A minibinder on the helices of bacterial ribosomal protein bS20

The surface that the binder covered was largely helical, rich in lysine and arginine, and interrupted by small hydrophobic patches. It belonged to bS20, a protein of the bacterial small ribosomal subunit. All structures and effects on binding came from computational prediction, and none was measured.

Target sequence: MANTLSAERRMRKSARRHQRNKAVRSRLKTLQKRFLASVQQGKKDEAAAALRTMQSALDKAVKSGVIQKATASRKKSRLSVKLASLK

Starting binder sequence: SIEELLKQFSPEELMKLILAITEAEDMADEEAAKSGEPGKGIADFSPEEISAFIDEAMKENDIDSPEAREVLRMVLKDPSLSRIVIDFYVSQ

Structure prediction before any mutation:
């Protein structure tokens, strides 16, 4: 019981630390919503533009020290998968 | 199959689900990067840790569906399924 609750407590703390970079995450979430909405409207150019803007925002966040380079690299890899699905 | 689960969602629910998948993946990636271990990934987390990422992602996106939880579990366990979810959404 104590070990399971401790693991859950540690992961809830980690999830809350994920929120420390609020401005960057809020912007990325807004761009992700724009991507999804653009897809649903059949606007593939706008969807791709949203994803490329997210890539640029990640690069800027690495430069400013808000996000680690390795983390940004993984997020950009997933954005490339989404870009490929548009073709 | 994941495809059978995906068919049960409205387009609006699929949008929320994709947002939640992205957030859960991001949480796991950030935790793995913090560890500093080369090659550590989502599969190296315990079921309890994975459940906590899923719980937070579902809460943030107003999801309260056992089917959505199952999709999240499947995708976090097998990252190749993330592409299938996106392709399904794009095809709608």
């Amino acid at each position: 019981m104590a070990n399971t609750l401790s693991a859950e407590r540690r992961m809830r703390k980690s999830a809350r630390r994920h929120q420390r970079n609020k401005a960057v995450r809020s912007r990325l979430k807004t761009l992700q919503k724009r991507f999804l909405a653009s897809v649903q409207q059949g606007k593939k150019d706008e969807a791709a533009a949203a994803l490329r803007t997210m890539q640029s925002a990640l690069d800027k966040a690495v430069k400013s020290g808000v996000i680690q380079k390795a983390t940004a690299s993984r997020k950009k890899s997933r954005l490339s998968v989404k870009l490929a699905s548009l073709k | 199959s994941i495809e059978e689960l995906l068919k049960q969602f409205s387009p609006e629910e699929l949008m929320k689900l994709i947002l939640a998948i992205t957030e859960a993946e991001d949480m796991a990636d950030e935790e793995a990067a913090k560890s500093g271990e080369p090659g550590k990934g989502i599969a190296d987390f315990s079921p309890e840790e994975i459940s906590a990422f899923i719980d937070e992602a579902m809460k943030e996106n107003d999801i309260d569906s056992p089917e959505a939880r199952e999709v999240l579990r499947m995708v976090l366990k097998d990252p190749s399924l993330s592409r299938i979810v996106i392709d399904f959404y794009v095809s709608q």

The 92-residue binder laid its second helix across this surface, with its third and fifth helices also making contact. Each variant was made from the working design, the best one up to that point, and compared with it. Every variant carried two substitutions in the binder, so each outcome belonged to the pair.

We began with p.Asp26Lys and p.Glu49Ile. Asp26, in the second helix, formed a salt bridge with target Lys75, while Glu49, in the third, lay against target Met11. The modelled interface deteriorated sharply, and the binder could no longer be placed reliably. A lysine facing Lys75 would turn attraction into repulsion, a plausible cause, although position 49 may have contributed.

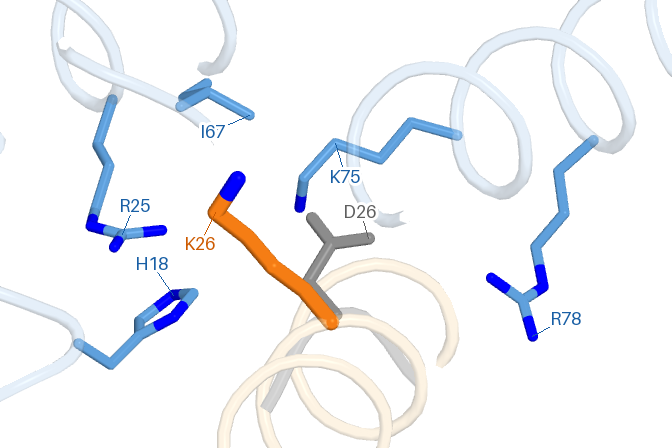
Substitution p.Asp26Lys, overlaid on the earlier pose near target Lys75 and Arg78, with the old side chain gray, the new one orange and target residues blue. Here and below, any dashes link polar atoms that lie close in one sampled model; the description keeps to bonds found in a majority of the models.

Next, p.Glu30Asp and p.Glu60Asp shortened two acids. Glu30, in the second helix, hydrogen-bonded to target His18 and paired with target Arg25; Glu60, in the third, only grazed target Gln19 and Lys29. This was computed to be unfavorable. Asp30 kept the salt bridge but lost His18, perhaps for lack of reach, and binder Tyr89 lost its contacts with target Leu36 backbone and Val39.

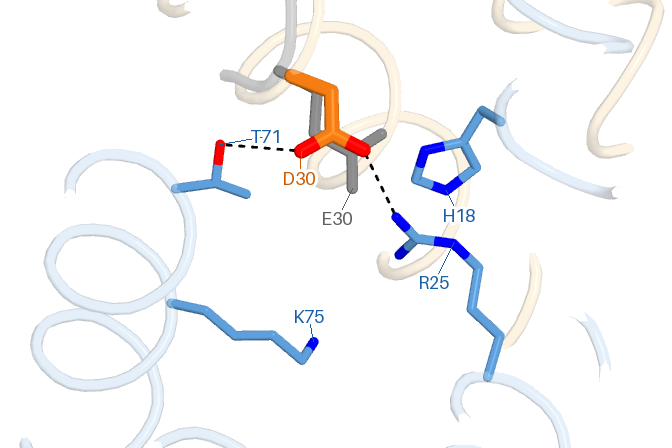
Substitution p.Glu30Asp with target His18, Arg25, Thr71 and Lys75.

Both p.Pro11Leu and p.Leu19Ser lay in the second helix. Pro11 brushed target Gln40, whereas Leu19 nestled against target Gln32, Lys33 and Leu36. The pair was predicted to be severely damaging. Leu11 still only brushed Gln40, Ser19 hardly reached the leucine's former neighbors, and the binder shifted. A small polar side chain probably left that greasy surface poorly covered.

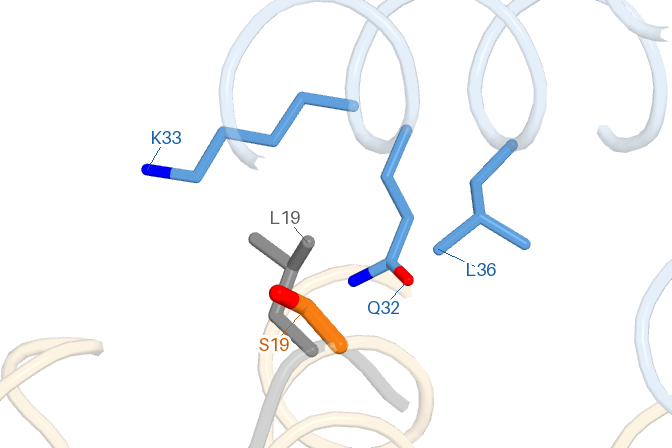
Substitution p.Leu19Ser with target Gln32, Lys33 and Leu36.

With p.Pro11Tyr and p.Asp26Gln, we returned to the proline near target Gln40 and the aspartate paired with target Lys75. The modelled interface deteriorated greatly. Tyr11 stayed peripheral, while Gln26 hydrogen-bonded to Lys75 and touched target Thr71. Both replacements of Asp26 had removed its negative charge, suggesting that a neutral hydrogen bond was not enough here, though neither was tested alone.

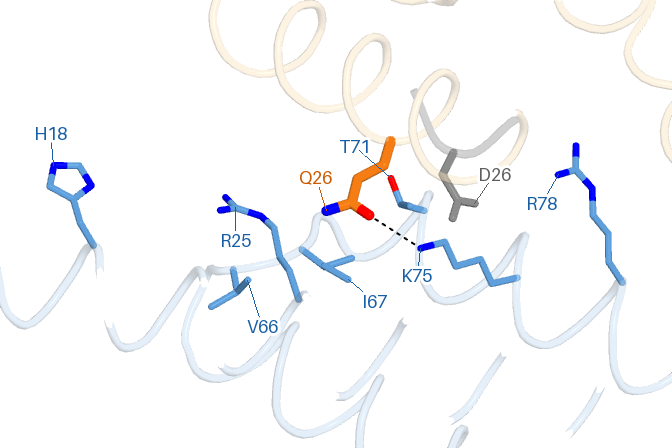
Substitution p.Asp26Gln with target Thr71, Lys75 and Arg78.

Then came p.Glu48Thr and p.Tyr89Asp. Glu48, in the third helix, skimmed target Thr4. Tyr89, in the fifth, covered target Leu36 and Val39 and hydrogen-bonded to the Leu36 backbone. The result was computed to be highly unfavorable, with no dependable binding arrangement. Putting a short, charged side chain where an aromatic ring had covered a hydrophobic patch seemed the likelier cause.

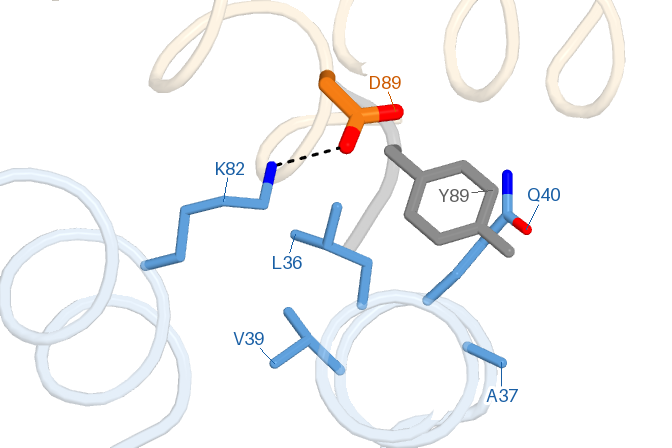
Substitution p.Tyr89Asp with target Leu36, Val39 and Gln40.

Two acids were exchanged in p.Glu56Lys and p.Asp87Gly. Glu56, in the third helix, rested on target Ala15, and Asp87, in the fifth, just reached target Ser85. The prediction was that the pair was damaging. Neither new residue kept a consistent contact. Making the binder less negative may have suited this basic target poorly, and glycine could also have loosened the helix.

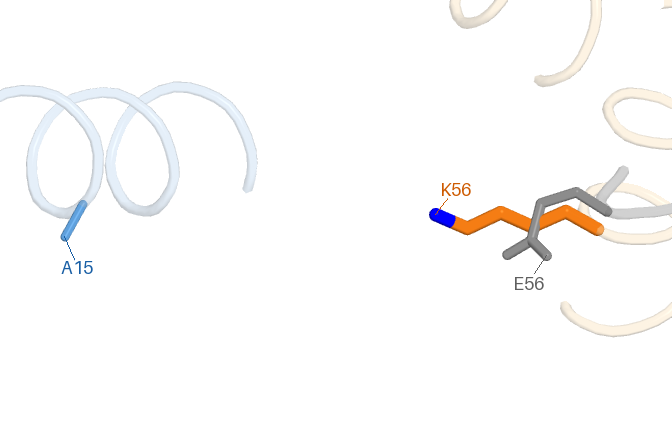
Substitution p.Glu56Lys with target Ala15.

The following variant combined p.Thr22Ser and p.Ile86Phe. Thr22, in the second helix, hydrogen-bonded to target Gln32, and Ile86, in the fifth, leaned on target Lys82. The modelled interface improved, and this variant became the working design. Ser22 bonded to both Gln32 and target Lys75, while Phe86 spread across target Phe35, Leu36, Val39, Lys82 and Leu86. The ring probably filled the hydrophobic patch more fully, but the added hydrogen bond may have mattered too.

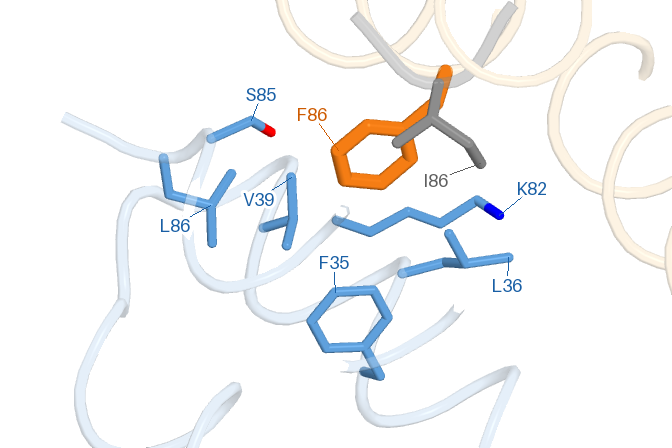
Substitution p.Ile86Phe with target Phe35, Leu36, Val39, Lys82 and Leu86.

In the third helix, p.Glu60Leu and p.Asn61Thr altered neighbors that both now hydrogen-bonded to target Lys29, Glu60 through its backbone. The combination was computed to be unfavorable. Leu60 preserved the backbone bond, but Thr61 fell out of contact, and binder Glu23 lost its salt bridge to the same lysine. Thinning the polar network around Lys29 was a likely explanation.

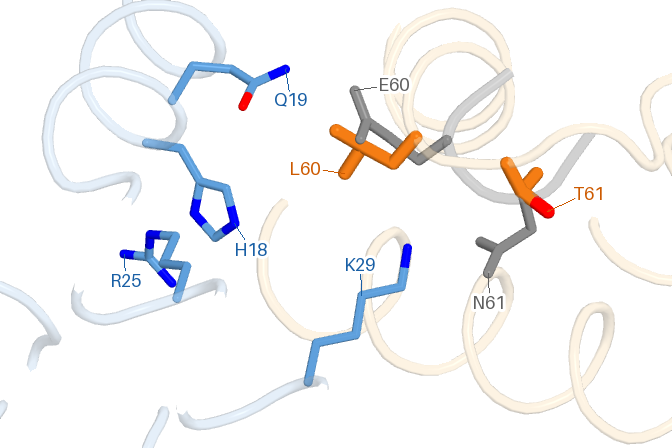
Substitutions p.Glu60Leu and p.Asn61Thr with target His18, Gln19, Arg25 and Lys29.

We next saw p.Pro11Lys with p.Glu37Asp. Pro11 still sat at the fringe of target Gln40, and Glu37, in a loop, had no lasting partner on the target. The pair was predicted to be advantageous and was carried forward into the working design. Lys11 settled against Gln40. Asp37 stayed clear of the target, but the backbone of binder Pro38 gained a hydrogen bond to target Arg74. The longer side chain, a subtly adjusted loop or both could have helped.

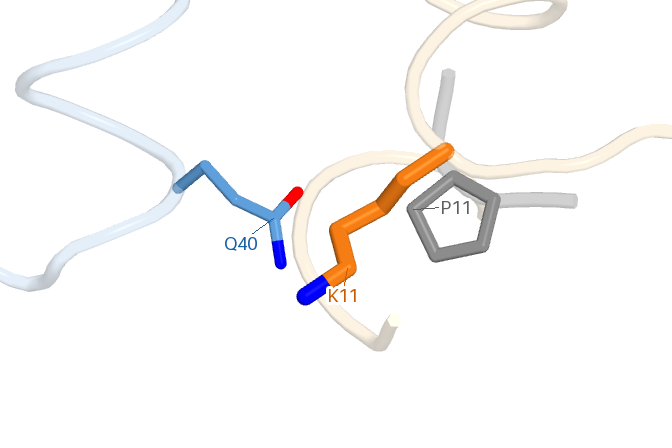
Substitution p.Pro11Lys with target Gln40.

Another variant joined p.Glu56Phe to p.Gln92Lys. Glu56 lay on target Ala15, and the terminal Gln92 lightly touched target Gln40. Here the modelled interface deteriorated. Phe56 lay against target His18 and Gln19 instead, and the Lys92 backbone hydrogen-bonded to Gln40. These new contacts did not explain the result, although the binder had again become less negative.

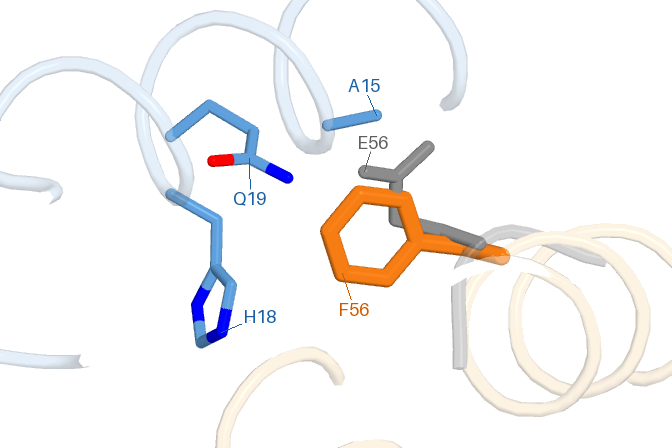
Substitution p.Glu56Phe with target Ala15, His18 and Gln19.

At the binder's C-terminal end came p.Tyr89His and p.Gln92Ser. Tyr89 now lay against target Leu36 and Gln40, still bonded to the Leu36 backbone, while Gln92 grazed Gln40. This pair was predicted to be damaging. His89 retained the backbone bond, and both new residues hydrogen-bonded to Gln40, but the packing against Leu36 disappeared. As with aspartate earlier, polar chemistry seemed a poor replacement for the tyrosine ring's hydrophobic cover.

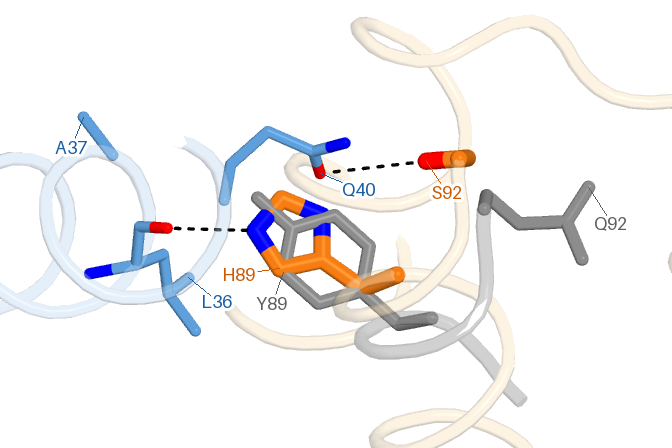
Substitutions p.Tyr89His and p.Gln92Ser with target Leu36, Ala37 and Gln40.

The fifth helix received p.Arg83Ile and p.Phe86Trp. Arg83 made glancing contact with target Val81 and Ser85, and Phe86 sat among target Leu36, Val39, Lys82 and Leu86. The computed effect was unfavorable. Ile83 made no regular contact, while Trp86 reached target Phe35 and bonded to Ser85 but left Leu86. Several second-helix contacts also vanished, so the larger ring may have disturbed the fit.

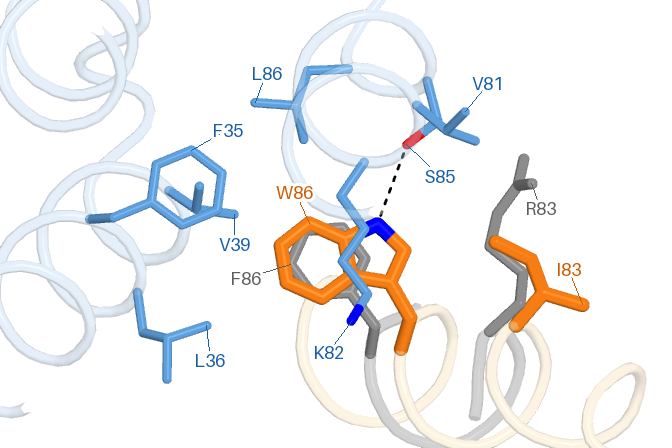
Substitutions p.Phe86Trp and p.Arg83Ile with target Phe35, Leu36, Val39, Val81, Lys82, Ser85 and Leu86.

After that came p.Leu19Ile and p.Glu56Asp. Leu19 touched target Lys29, Gln32, Lys33 and Leu36, and Glu56 touched target Ala15. The pair was predicted to be tolerated, with essentially no change, and the working design stayed as it was. Ile19 kept all those neighbors, whereas Asp56 lost Ala15. Hydrophobic bulk at 19 apparently sufficed, and at 56 the charge may have counted for more than the contact.

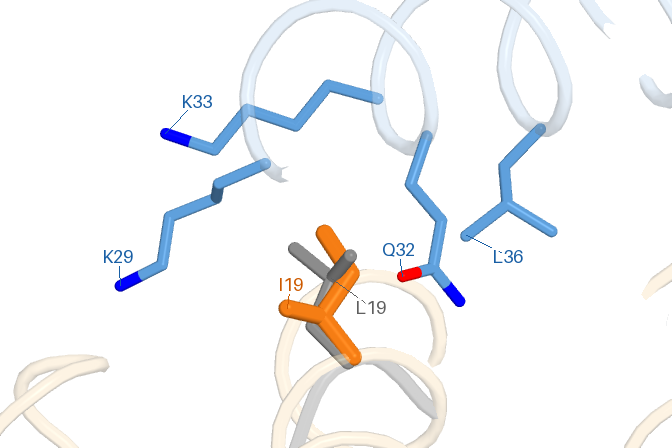
Substitution p.Leu19Ile with target Lys29, Gln32, Lys33 and Leu36.

Two partners of target Lys29 changed in p.Glu23Arg and p.Asn61Phe: Glu23 had supplied a salt bridge from the second helix, and Asn61 a hydrogen bond. The modelled interface deteriorated. Arg23 ended up against the like-charged target Arg25, and Phe61 merely leaned on Lys29. Binder Glu60 took over the salt bridge, but that apparently could not offset the repulsion and the lost hydrogen bonding.

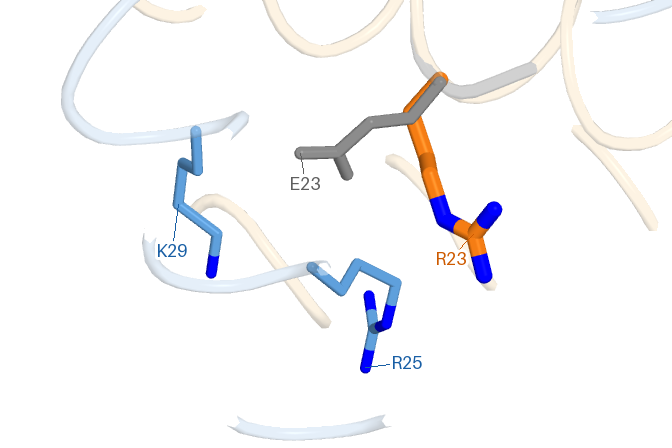
Substitution p.Glu23Arg with target Arg25 and Lys29.

In the third helix, p.Ala52Phe and p.Phe53Asn moved an aromatic ring back by one position. Ala52 had only slight contact with target Met11, whereas Phe53 pressed against it. The exchange was computed to be unfavorable. Neither new residue held on to the target, and binder Pro38 lost its bond to target Arg74. The ring probably needed to be at 53 to face the methionine.

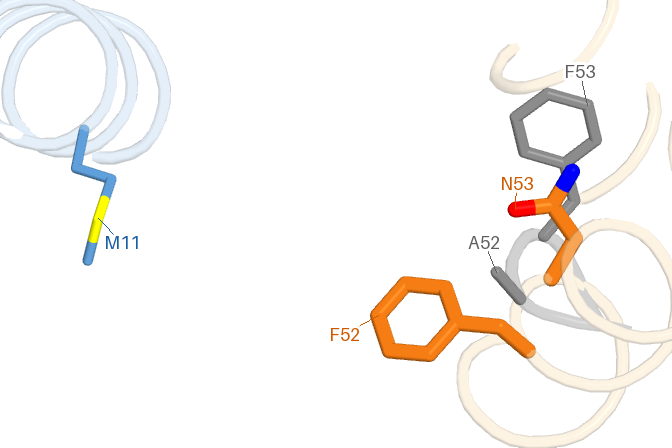
Substitutions p.Ala52Phe and p.Phe53Asn with target Met11.

Back in the second helix were p.Glu30Ser and p.Ala33Met. In the current working design, Glu30 lay against target Ile67 and Thr71, with a backbone hydrogen bond to the latter, and Ala33 touched target Gln68. The prediction marked this pair as damaging. Met33 added contact with target Ala70, but Ser30 only skimmed Gln68 and Thr71. Serine's short reach and missing charge may have outweighed the extra packing.

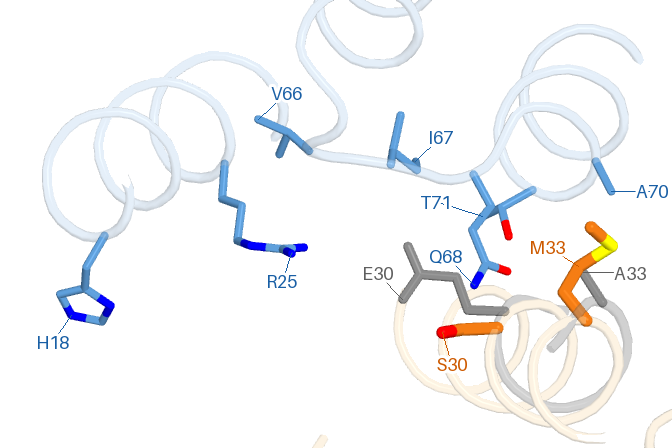
Substitutions p.Glu30Ser and p.Ala33Met with target Ile67, Gln68, Ala70 and Thr71.

The same helix carried p.Ile18Trp and p.Glu31His. Ile18 rested on target Leu36, while Glu31 touched target Met11 and hydrogen-bonded to target Ser14. Together they made the modelled interface deteriorate. Trp18 kept Leu36 and reached target Lys82, but His31 disengaged. Losing the glutamate's contacts was one plausible cause, and crowding by tryptophan was another.

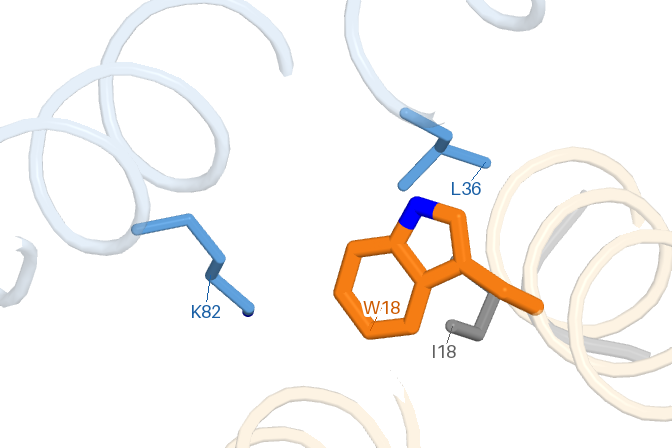
Substitution p.Ile18Trp with target Leu36 and Lys82.

We then came to p.Glu30Met and p.Val90Ile. Glu30 met target Ile67 and Thr71, and Val90, in the fifth helix, touched target Val39 and Leu86. These substitutions were computed to be unfavorable. Met30 retained only its packing against Thr71, and both Ile90 and binder Phe86 lost target Leu86. Position 30 may have needed glutamate's length and charge together, while the larger isoleucine may have upset a snug patch.

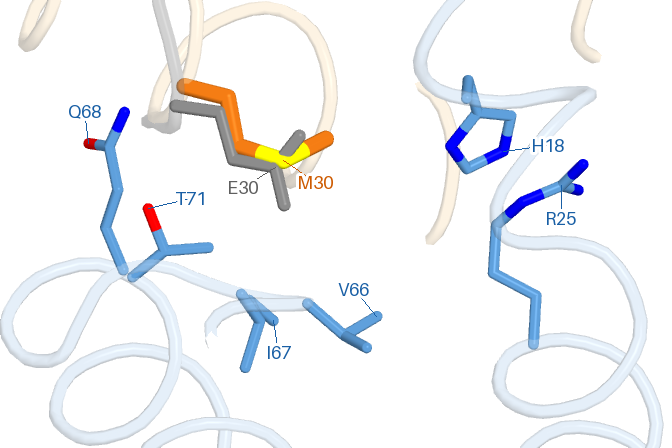
Substitution p.Glu30Met with target His18, Arg25, Ile67 and Thr71.

The best design overall therefore carried p.Pro11Lys, p.Thr22Ser, p.Glu37Asp and p.Ile86Phe. Its modelled interface improved on the starting one and was predicted with confidence.

Final binder sequence: SIEELLKQFSKEELMKLILAISEAEDMADEEAAKSGDPGKGIADFSPEEISAFIDEAMKENDIDSPEAREVLRMVLKDPSLSRIVFDFYVSQ

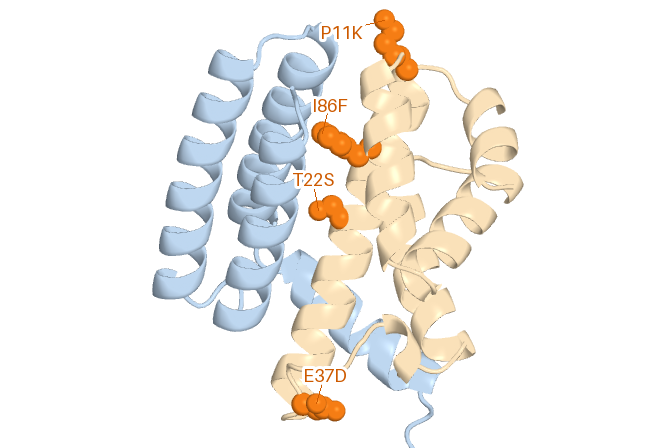
The whole final complex, with the target pale blue, the binder pale orange and the side chains that differ from the start as orange spheres.

What did this target want from a binder? The predictions favored close hydrophobic cover around target Leu36 and Val39, supplied by binder Met15, Ile18, Leu19, Phe86, Tyr89 and Val90. They accepted leucine or isoleucine at 19, and favored phenylalanine at 86, tyrosine at 89, and Phe53 against target Met11.

Along the basic surface, they favored acids: binder Glu23 at target Lys29, Asp26 at target Lys75, and Glu25 and Asp29 at target Arg78, with Asp29 also reaching target Arg74. The favored design kept glutamates at 30 and 31 and an acid at 56. It also had hydrogen bonds from binder Ser22 to target Gln32 and Lys75 and from binder Asn61 to target Lys29, with Lys11 resting on target Gln40.

With the caution that no substitution was tested alone, the predictions argued against neutralizing or reversing the interface acids, putting small or polar side chains at 19, 53 or 89, and adding further bulk at 18, 86 or 90.